# Designing a minibinder for a Clavibacter pterin-binding domain-containing protein

Target sequence: MHRIGSGLLAVALGATALGGLAWATTQHPDAQPPLAVAAAAEEADPSPSVSPTPAPASASVDLSAPWRGPANSVLAGIMEDFPDDVAEARLEGDVPTVASSGAAPAEVVERLRALERPYDVQEGLGISSVELNQVVGALSERTLVVAPDRTFAIGASVRDRAFTVDIGASSSDDPSDLRVDVDELEDRIRAGIPAADLAGFDVVVTVDPRFTIGY

Starting binder sequence: MKKLREDTIIKLRSIFPDPGRMPVIYGGPPIRYREAPEAIRRFAEKYEDDPDVSIFVIIISPDGEFPDVPAPEGYELVVKEVKGNILHAEVKRR

Folding the sequences together gives this model.
């Protein structure tokens, strides 16, 4: 377990809305990384795990609502200040949501209360942001060993309890032979990561022969 | 300089720390040795407005002997880690 100073995990740019989800969607990588979600987590797929309180007309999320900026600032500060305790802090739809490895620190709860909006705290995840970063890094190093000639993108989903390893084509792929033994790749990648480090998260490998990253 | 082995792979990698979201690591396709300085420059310029993105040159050499990759003008390569047959050098602006 590493303790990371608040600034080291810092601040993805508001590269904004870029899909930090990774690219959990099978989009083609283009010249840019698919960091589609801005530092404002609100632009990630805002899943309305919302209370059953009747929403007016539609359960849509207003991404321009003026409270979202301040809320995202609080969530970013929580990640900066508590990376050993918190795995994720983001808006789920309109709900500020913190996923904590164990019990949420009292100051995290105090900061969420200060928003004066409904919030959600999920406790007992078993993994912190520092540890998620370490596993994503280890998966990157393992993927360099297993598939050194391929493009990849590696991330994590707390919601799905999975690390994602998206693998692209090799420059030597035969376009008429699209078979890749994904299960073998997954087994070889997973074998390089101690199971205890995964904290019960799955490792999901996908292959898209058209995925590449431009230089 | 040492001769480049045919089975040496040179890649670029970016690490996007994301305060409030999961970090993402990208690894691009192999680069030919002669093209590496220009590829490094373009990749680094792509992210120059984002000081939190870390850019790495990755050299995978089956015999553990790593060629010197010239840095493009305005940049230096700083070796951060060697693990087995894989070398990681961070691309830093001079």
């Amino acid at each position: 377990m590493h303790r990371i100073g608040s600034g080291l995990l810092a601040v993805a740019l508001g590269a904004t809305a870029l899909g930090g989800l990774a690219w959990a969607t099978t989009q083609h990588p283009d010249a840019q990384p698919p960091l589609a979600v801005a530092a404002a987590a609100e632009e990630a797929d805002p899943s309305p795990s919302v209370s059953p309180t009747p929403a007016p007309a539609s359960a849509s999320v207003d991404l321009s609502a003026p409270w979202r900026g301040p809320a995202n600032s609080v969530l970013a500060g929580i990640m900066e200040d508590f990376p050993d305790d918190v795995a994720e802090a983001r808006l789920e739809g309109d709900v500020p949501t913190v996923a904590s490895s164990g019990a949420a620190p009292a100051e995290v709860v105090e900061r969420l209360r200060a928003l004066e909006r409904p919030y959600d705290v999920q406790e007992g995840l078993g993994i912190s942001s520092v540890e998620l970063n370490q596993v994503v890094g280890a998966l990157s190093e393992r993927t360099l060993v297993v598939a050194p000639d391929r493009t990849f993108a590696i991330g994590a989903s707390v919601r799905d309890r999975a690390f994602t390893v998206d693998i692209g084509a090799s420059s030597s792929d035969d376009p008429s032979d699209l078979r890749v033994d994904v299960d073998e790749l997954e087994d070889r990648i997973r074998a390089g990561i101690p199971a205890a480090d995964l904290a019960g998260f799955d490792v999901v490998v996908t292959v898209d022969p058209r995925f590449t990253i431009g230089y | 300089m040492k001769k480049l082995r045919e089975d040496t792979i040179i890649k670029l990698r970016s690490i996007f720390p994301d305060p409030g979201r999961m970090p993402v690591i990208y690894g691009g396709p192999p680069i030919r040795y002669r093209e590496a300085p220009e590829a490094i420059r373009r990749f680094a310029e792509k992210y120059e407005d984002d000081p939190d993105v870390s850019i790495f040159v990755i050299i995978i050499s089956p015999d553990g002997e790593f060629p010197d990759v010239p840095a493009p003008e305005g940049y230096e390569l700083v070796v951060k880690e060697v693990k087995g047959n894989i070398l990681h050098a961070e691309v830093k602006r001079r």

The target is a pterin-binding domain-containing protein from Clavibacter, or possibly one domain of it. The 94-residue binder pairs its second strand with a target strand through backbone hydrogen bonds to Phe152 and Ile154. The rest of the target site comprises a helix bearing Leu132, Val136, Ser140 and Leu144, a loop including Pro148 to Arg150, and the chain's end, from Thr212 to Tyr215.

All structures and binding outcomes here are computed, and none comes from an experiment. Each variant is compared with the baseline, the best design up to that point.

## Leu12 to Phe

Leu12, in the binder's first strand, rests against target Tyr215 and hydrogen-bonds to it through the backbone. Would you expect Leu12 to Phe to destabilise the complex?

Prediction: Yes, the complex is likely destabilised. Phe12 has no lasting target contact, and binder Pro29 also loses Tyr215. The larger ring may fit poorly beside the tyrosine, and a new salt bridge from binder Arg21 to target Glu88 apparently cannot compensate.

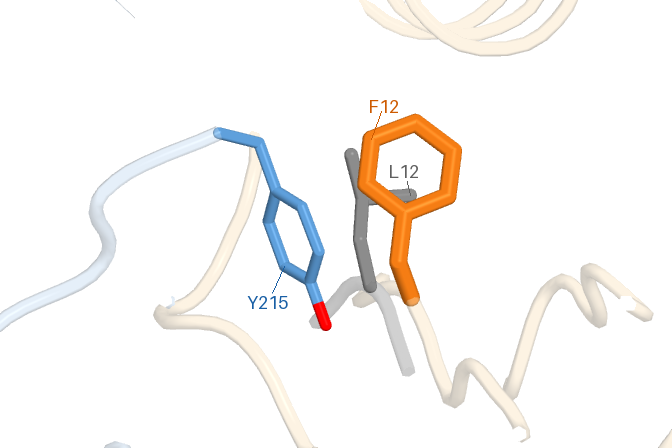
Leu12 to Phe, with the old side chain in gray, the new one in orange and target Tyr215 in blue. In every panel, a dashed line is a polar contact in that particular model; only those that persist from model to model count as bonds in the text.

## Lys11 to Trp

Binder Lys11, on the same strand, lies against target Leu144 and hydrogen-bonds to the backbone of Pro148 and Arg150. Would Lys11 to Trp disrupt binding?

Prediction: Yes, modelled binding is severely disrupted. The binder cannot be placed with confidence, so its new contacts are unknown. A rigid indole probably cannot reproduce lysine's long reach to backbone carbonyls.

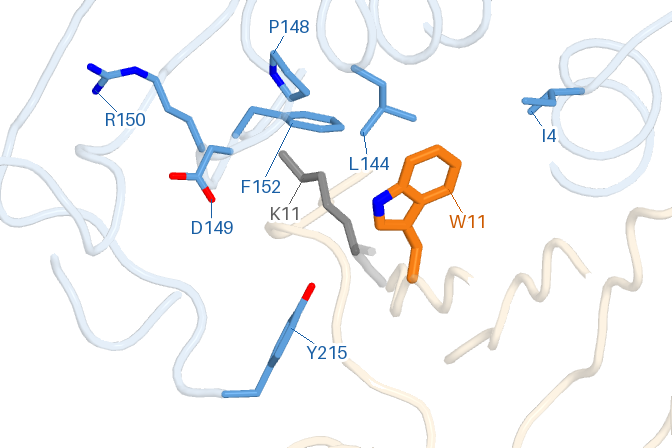
Lys11 to Trp, with target residues including Leu144, Pro148 and Arg150.

## Pro19 to Tyr

Pro19, in the loop between the binder's first two strands, only grazes target Ala76. How does the Pro19 to Tyr variant stack up against the baseline?

Prediction: It falls behind on computed binding. The binder adopts a different pose, with Tyr19 just brushing target Gly5. Such faint contacts explain little, though proline may help set the loop's shape.

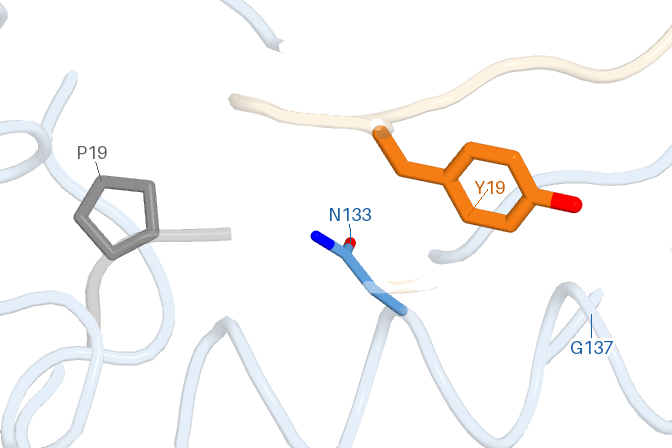
Pro19 to Tyr, with the old binder overlaid on the new pose and target Asn133 and Gly137 shown.

## Arg21 to Leu

Arg21, in the same binder loop, has no consistent partner on the target. How would binding shift with Arg21 to Leu?

Prediction: It would probably stay about the same, and the baseline keeps arginine. Leu21 grazes target Arg90, while binder Tyr26 gains contact with target Leu13. Neither side chain at position 21 appears to contribute much here.

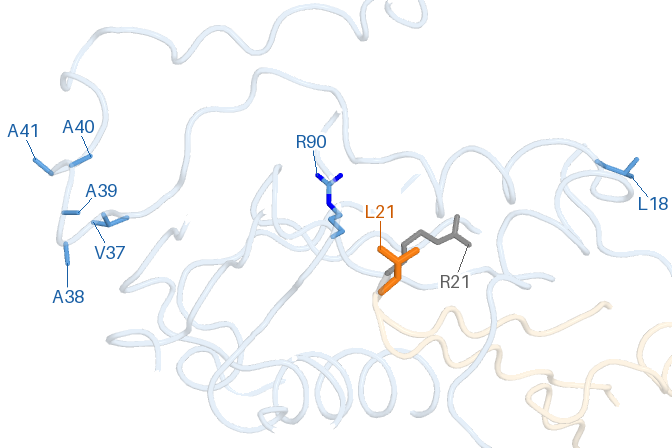
Arg21 to Leu, with target Leu18, Val37 through Ala41, and Arg90.

## Ile9 to Val

Ile9, in the binder's first strand, sits against target Pro148. Is the Ile9 to Val variant worse at binding than the baseline?

Prediction: Yes, it is expected to be worse. Val9 scarcely reaches Pro148, suggesting that isoleucine's extra carbon supplies useful nonpolar contact with the proline ring.

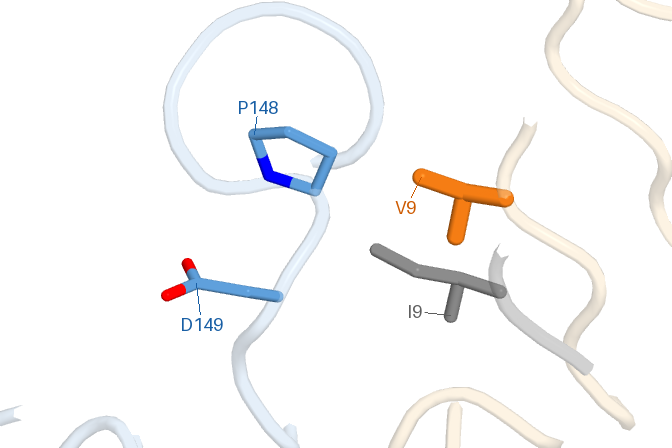
Ile9 to Val, with target Pro148 and Asp149.

## Ile31 to Tyr

Ile31, in the loop after the binder's second strand, leans on target Tyr215. Does Ile31 to Tyr sacrifice binding strength?

Prediction: Yes, predicted strength drops sharply. No reliable pose emerges, so any explanation is tentative, but a bulky ring may crowd the space that Tyr215 occupies.

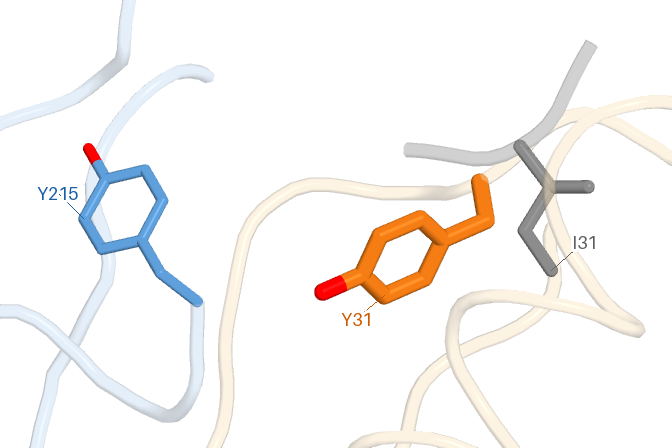
Ile31 to Tyr, with target Tyr215.

## Asp18 to Glu

Asp18, in the loop between the binder's first two strands, makes no sustained target contact. Would you expect Asp18 to Glu to destabilise the complex?

Prediction: No, the complex is likely stabilised, and Glu18 joins the baseline. It only brushes target Leu8. As the pose adjusts, binder Ile9 meets target Asp149 and binder Pro29 meets target Ile213, while binder Arg13 loses its hydrogen bond to target Ser140. With the charge unchanged, the benefit may come indirectly from this repositioning.

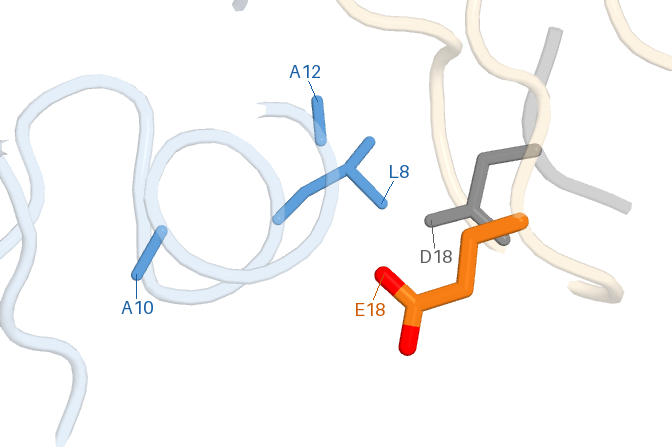
Asp18 to Glu, with target Leu8, Ala10 and Ala12.

## Lys46 to Arg

Lys46, in the binder's first helix, has no regular contact with the target. Would Lys46 to Arg disrupt binding?

Prediction: Yes, modelled binding weakens. Arg46 hydrogen-bonds to the backbone of target Gly214 and binder Arg42 settles against target Tyr215, but binder Arg21 loses contact with target Glu88. The contacts do not clearly explain the decline, and an added hydrogen bond is no guarantee of improvement.

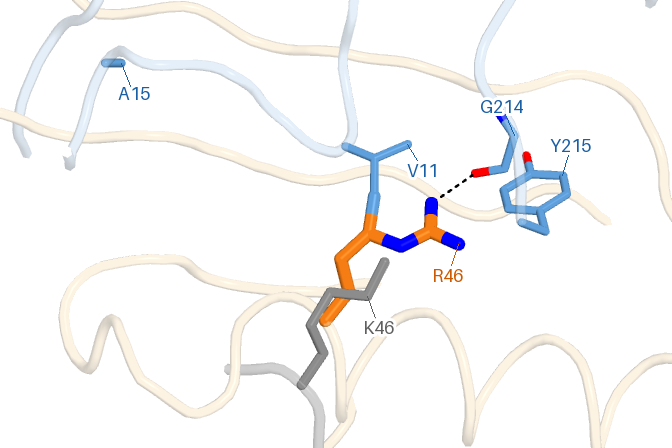
Lys46 to Arg, with target Val11, Ala15, Gly214 and Tyr215.

## Met22 to Pro

Met22, in the loop leading into the binder's second strand, contacts target Leu132, Asn133, Val136 and Ala156. How does the Met22 to Pro variant compare with the baseline?

Prediction: It comes out ahead on computed binding, and Pro22 is carried forward with Glu18. Of those partners, proline keeps only Ala156, so extra packing cannot explain the gain. Its ring may instead hold the loop in a shape suited to strand pairing.

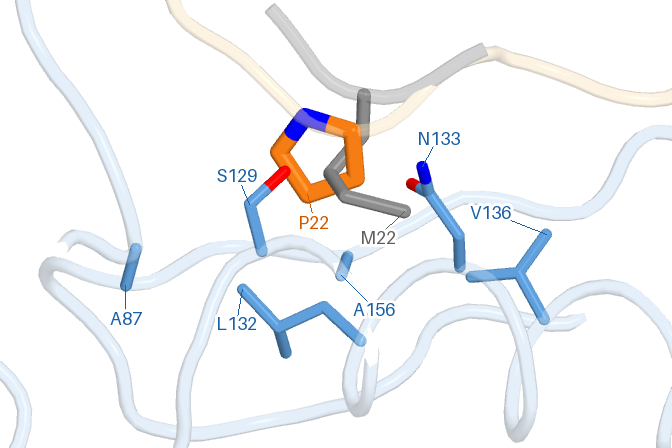
Met22 to Pro, with target residues including Leu132, Asn133, Val136 and Ala156.

## Gly28 to Trp

Gly28, just past the binder's second strand, lightly touches target Arg150, Thr151, Ile213 and Tyr215. How would binding shift with Gly28 to Trp?

Prediction: It would likely weaken greatly. Trp28 lies against target Ile213, but binder Leu12 and Phe43 both lose hold of target Tyr215. The large, rigid indole probably disturbs the tyrosine's seating.

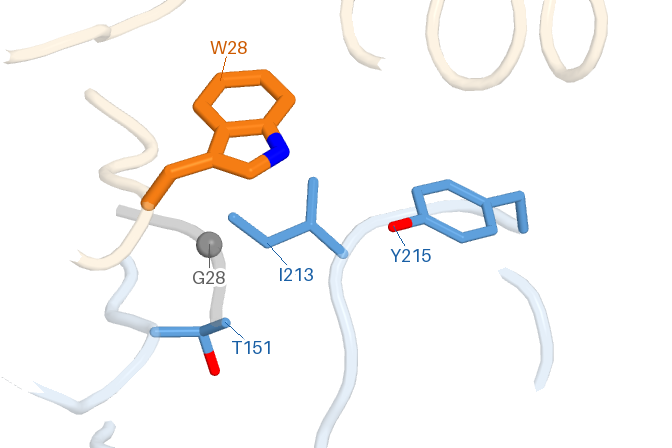
Gly28 to Trp, with target Thr151, Ile213 and Tyr215.

## Pro29 to Arg

Binder Pro29, next along that loop, nestles against target Ile213 and Tyr215, and its backbone hydrogen-bonds to the latter. Is the Pro29 to Arg variant a poorer binder than the baseline?

Prediction: Yes, it is expected to be poorer. Arg29 makes a backbone-to-backbone hydrogen bond with Tyr215, but proline's packing is gone, as is binder Leu12's hydrogen bond to that tyrosine. A compact nonpolar ring seems to suit this spot better than a long, charged chain.

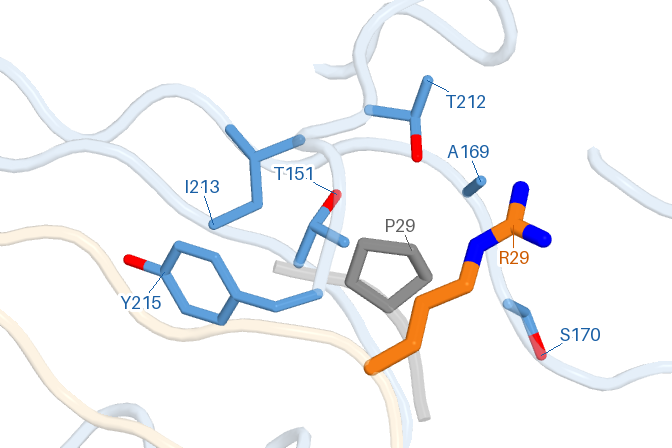
Pro29 to Arg, with target residues including Thr212, Ile213 and Tyr215.

## Pro17 to Lys

Pro17, in the loop after the binder's first strand, rests on target His28. Does Pro17 to Lys sacrifice binding strength?

Prediction: Yes, predicted strength falls. Lys17 finds no stable partner. Binder Arg13 gains contact with target Leu144, and binder Ser14 gains a hydrogen bond to target Tyr215 while binder Leu12 loses its own. Losing proline's packing or its stiffness could be responsible.

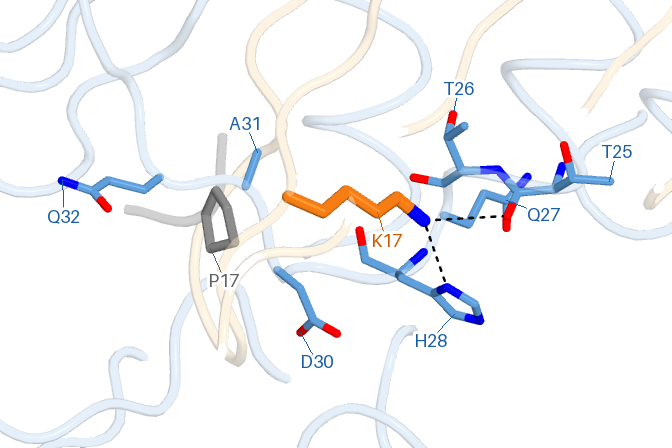
Pro17 to Lys, with the old binder overlaid on the new pose and target residues including Gln27, His28 and Asp30.

## Pro22 to Trp

In the baseline, binder loop residue Pro22 sits against target Ala156. Would you expect Pro22 to Trp to destabilise the complex?

Prediction: Yes, the complex is likely much less stable. Trp22 reaches target Leu132, Gly155 and Ala156. Like methionine, it touches more than proline yet fares worse, suggesting that compactness or backbone restraint matters more here than contact area.

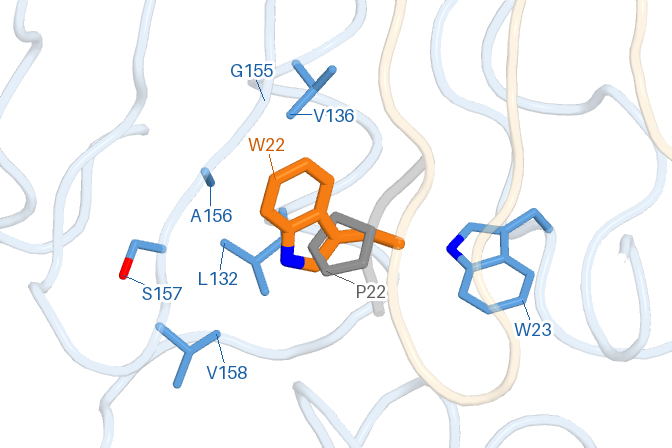
Pro22 to Trp, with target residues including Leu132, Gly155 and Ala156.

## Arg13 to Lys

In the current baseline, Arg13 on the binder's first strand contacts target Leu8 and again hydrogen-bonds to target Ser140. Would Arg13 to Lys disrupt binding?

Prediction: No, it enhances modelled binding, and Lys13 enters the baseline. Lysine only skims Ser140, so direct contacts do not account for the gain. Its smaller charged tip may be easier to accommodate beside the target helix.

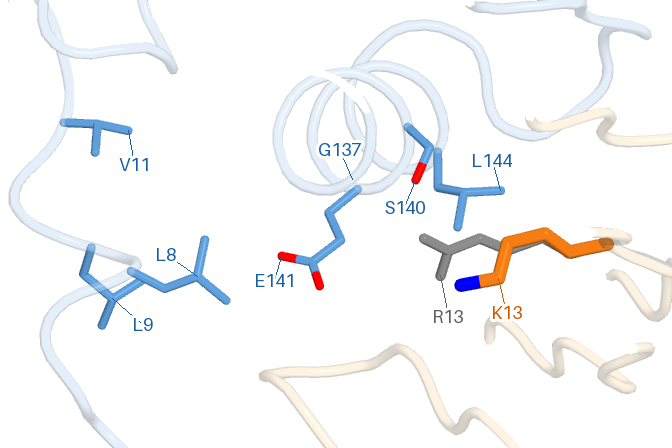
Arg13 to Lys, with target residues including Leu8, Ser140, Glu141 and Leu144.

## Gly28 to Leu

Binder loop residue Gly28 still makes only glancing contact with target Arg150, Thr151, Ile213 and Tyr215. How does the Gly28 to Leu variant stack up against the baseline?

Prediction: It is roughly level on computed binding, so glycine stays. Leu28 meets target Ile213 and Tyr215, and binder Lys46 forms a salt bridge with target Asp30, but binder Pro29 loses Ile213. Leucine seems to fit where tryptophan does not, with gains and losses perhaps cancelling.

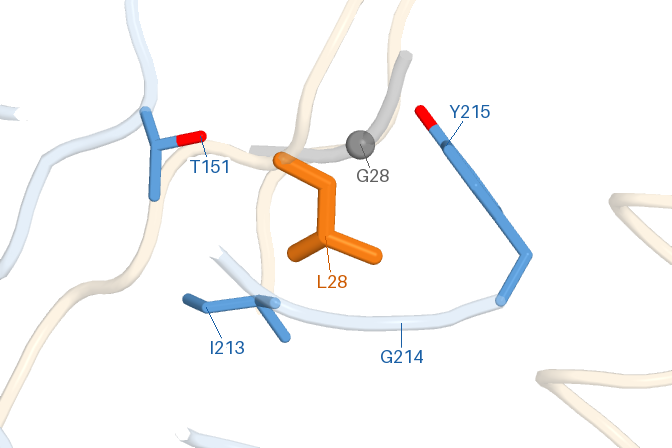
Gly28 to Leu, with target Thr151, Ile213, Gly214 and Tyr215.

## Lys11 to Glu

Lys11, in the binder's first strand, still lies along target Leu144 and hydrogen-bonds to the backbone of Pro148 and Arg150. How would binding shift with Lys11 to Glu?

Prediction: It would likely become far weaker. Glu11 merely grazes those residues and target Tyr215, although binder Gly28 gains a backbone hydrogen bond to the tyrosine. A carboxylate cannot donate hydrogen bonds to carbonyls, which, together with the tryptophan result, points to a need for lysine's flexible, positively charged donor.

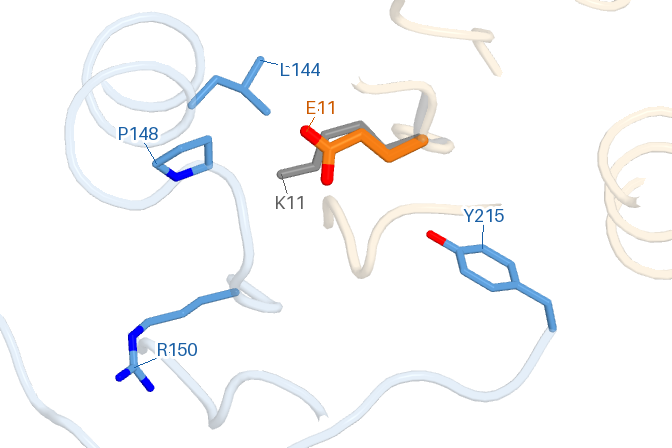
Lys11 to Glu, with the old binder overlaid on the new pose and target Leu144, Pro148, Arg150 and Tyr215 shown.

## The best design and what the target favors

The best design combines Asp18 to Glu, Met22 to Pro and Arg13 to Lys. Its predicted binding is far better than the starting binder's, and its interface is modelled with confidence.

Final binder sequence: MKKLREDTIIKLKSIFPEPGRPPVIYGGPPIRYREAPEAIRRFAEKYEDDPDVSIFVIIISPDGEFPDVPAPEGYELVVKEVKGNILHAEVKRR

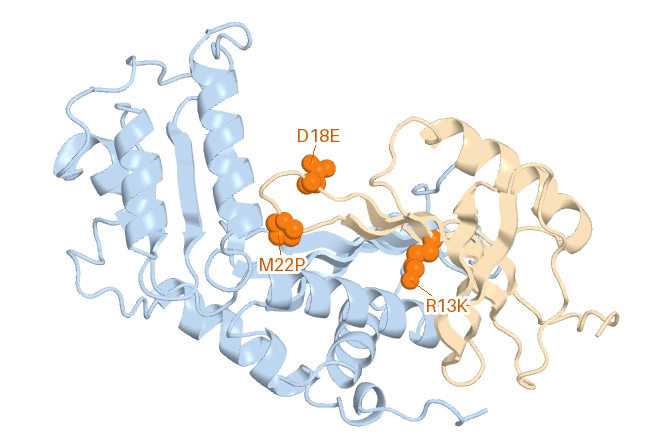
The final complex, with the target in pale blue, the binder in pale orange and the changed side chains Glu18, Pro22 and Lys13 as orange spheres.

In this design, binder Ile25 and Gly27 still pair with the backbone of target Ile154 and Phe152, while binder Ile58 and Ile86 cover target Leu144, though no variant tests these positions. At the target loop around Pro148, the predictions favor isoleucine over valine at binder position 9 for packing, and lysine at 11 for hydrogen bonding.

Around target Tyr215, they favor the nonpolar cluster of binder Leu12, Pro29, Ile31 and Phe43, with either glycine or leucine at 28. In and near the loop between the binder's first two strands, they favor proline at 17, 19 and 22, glutamate at 18 and lysine at 13, for reasons the contacts largely leave open. Position 21 tolerates arginine or leucine.

The predictions weigh most heavily against large aromatic side chains at binder positions 11, 22, 28 and 31, and against glutamate at 11. They also disfavor phenylalanine at 12 and arginine at 29 or 46, even though each brings new contacts.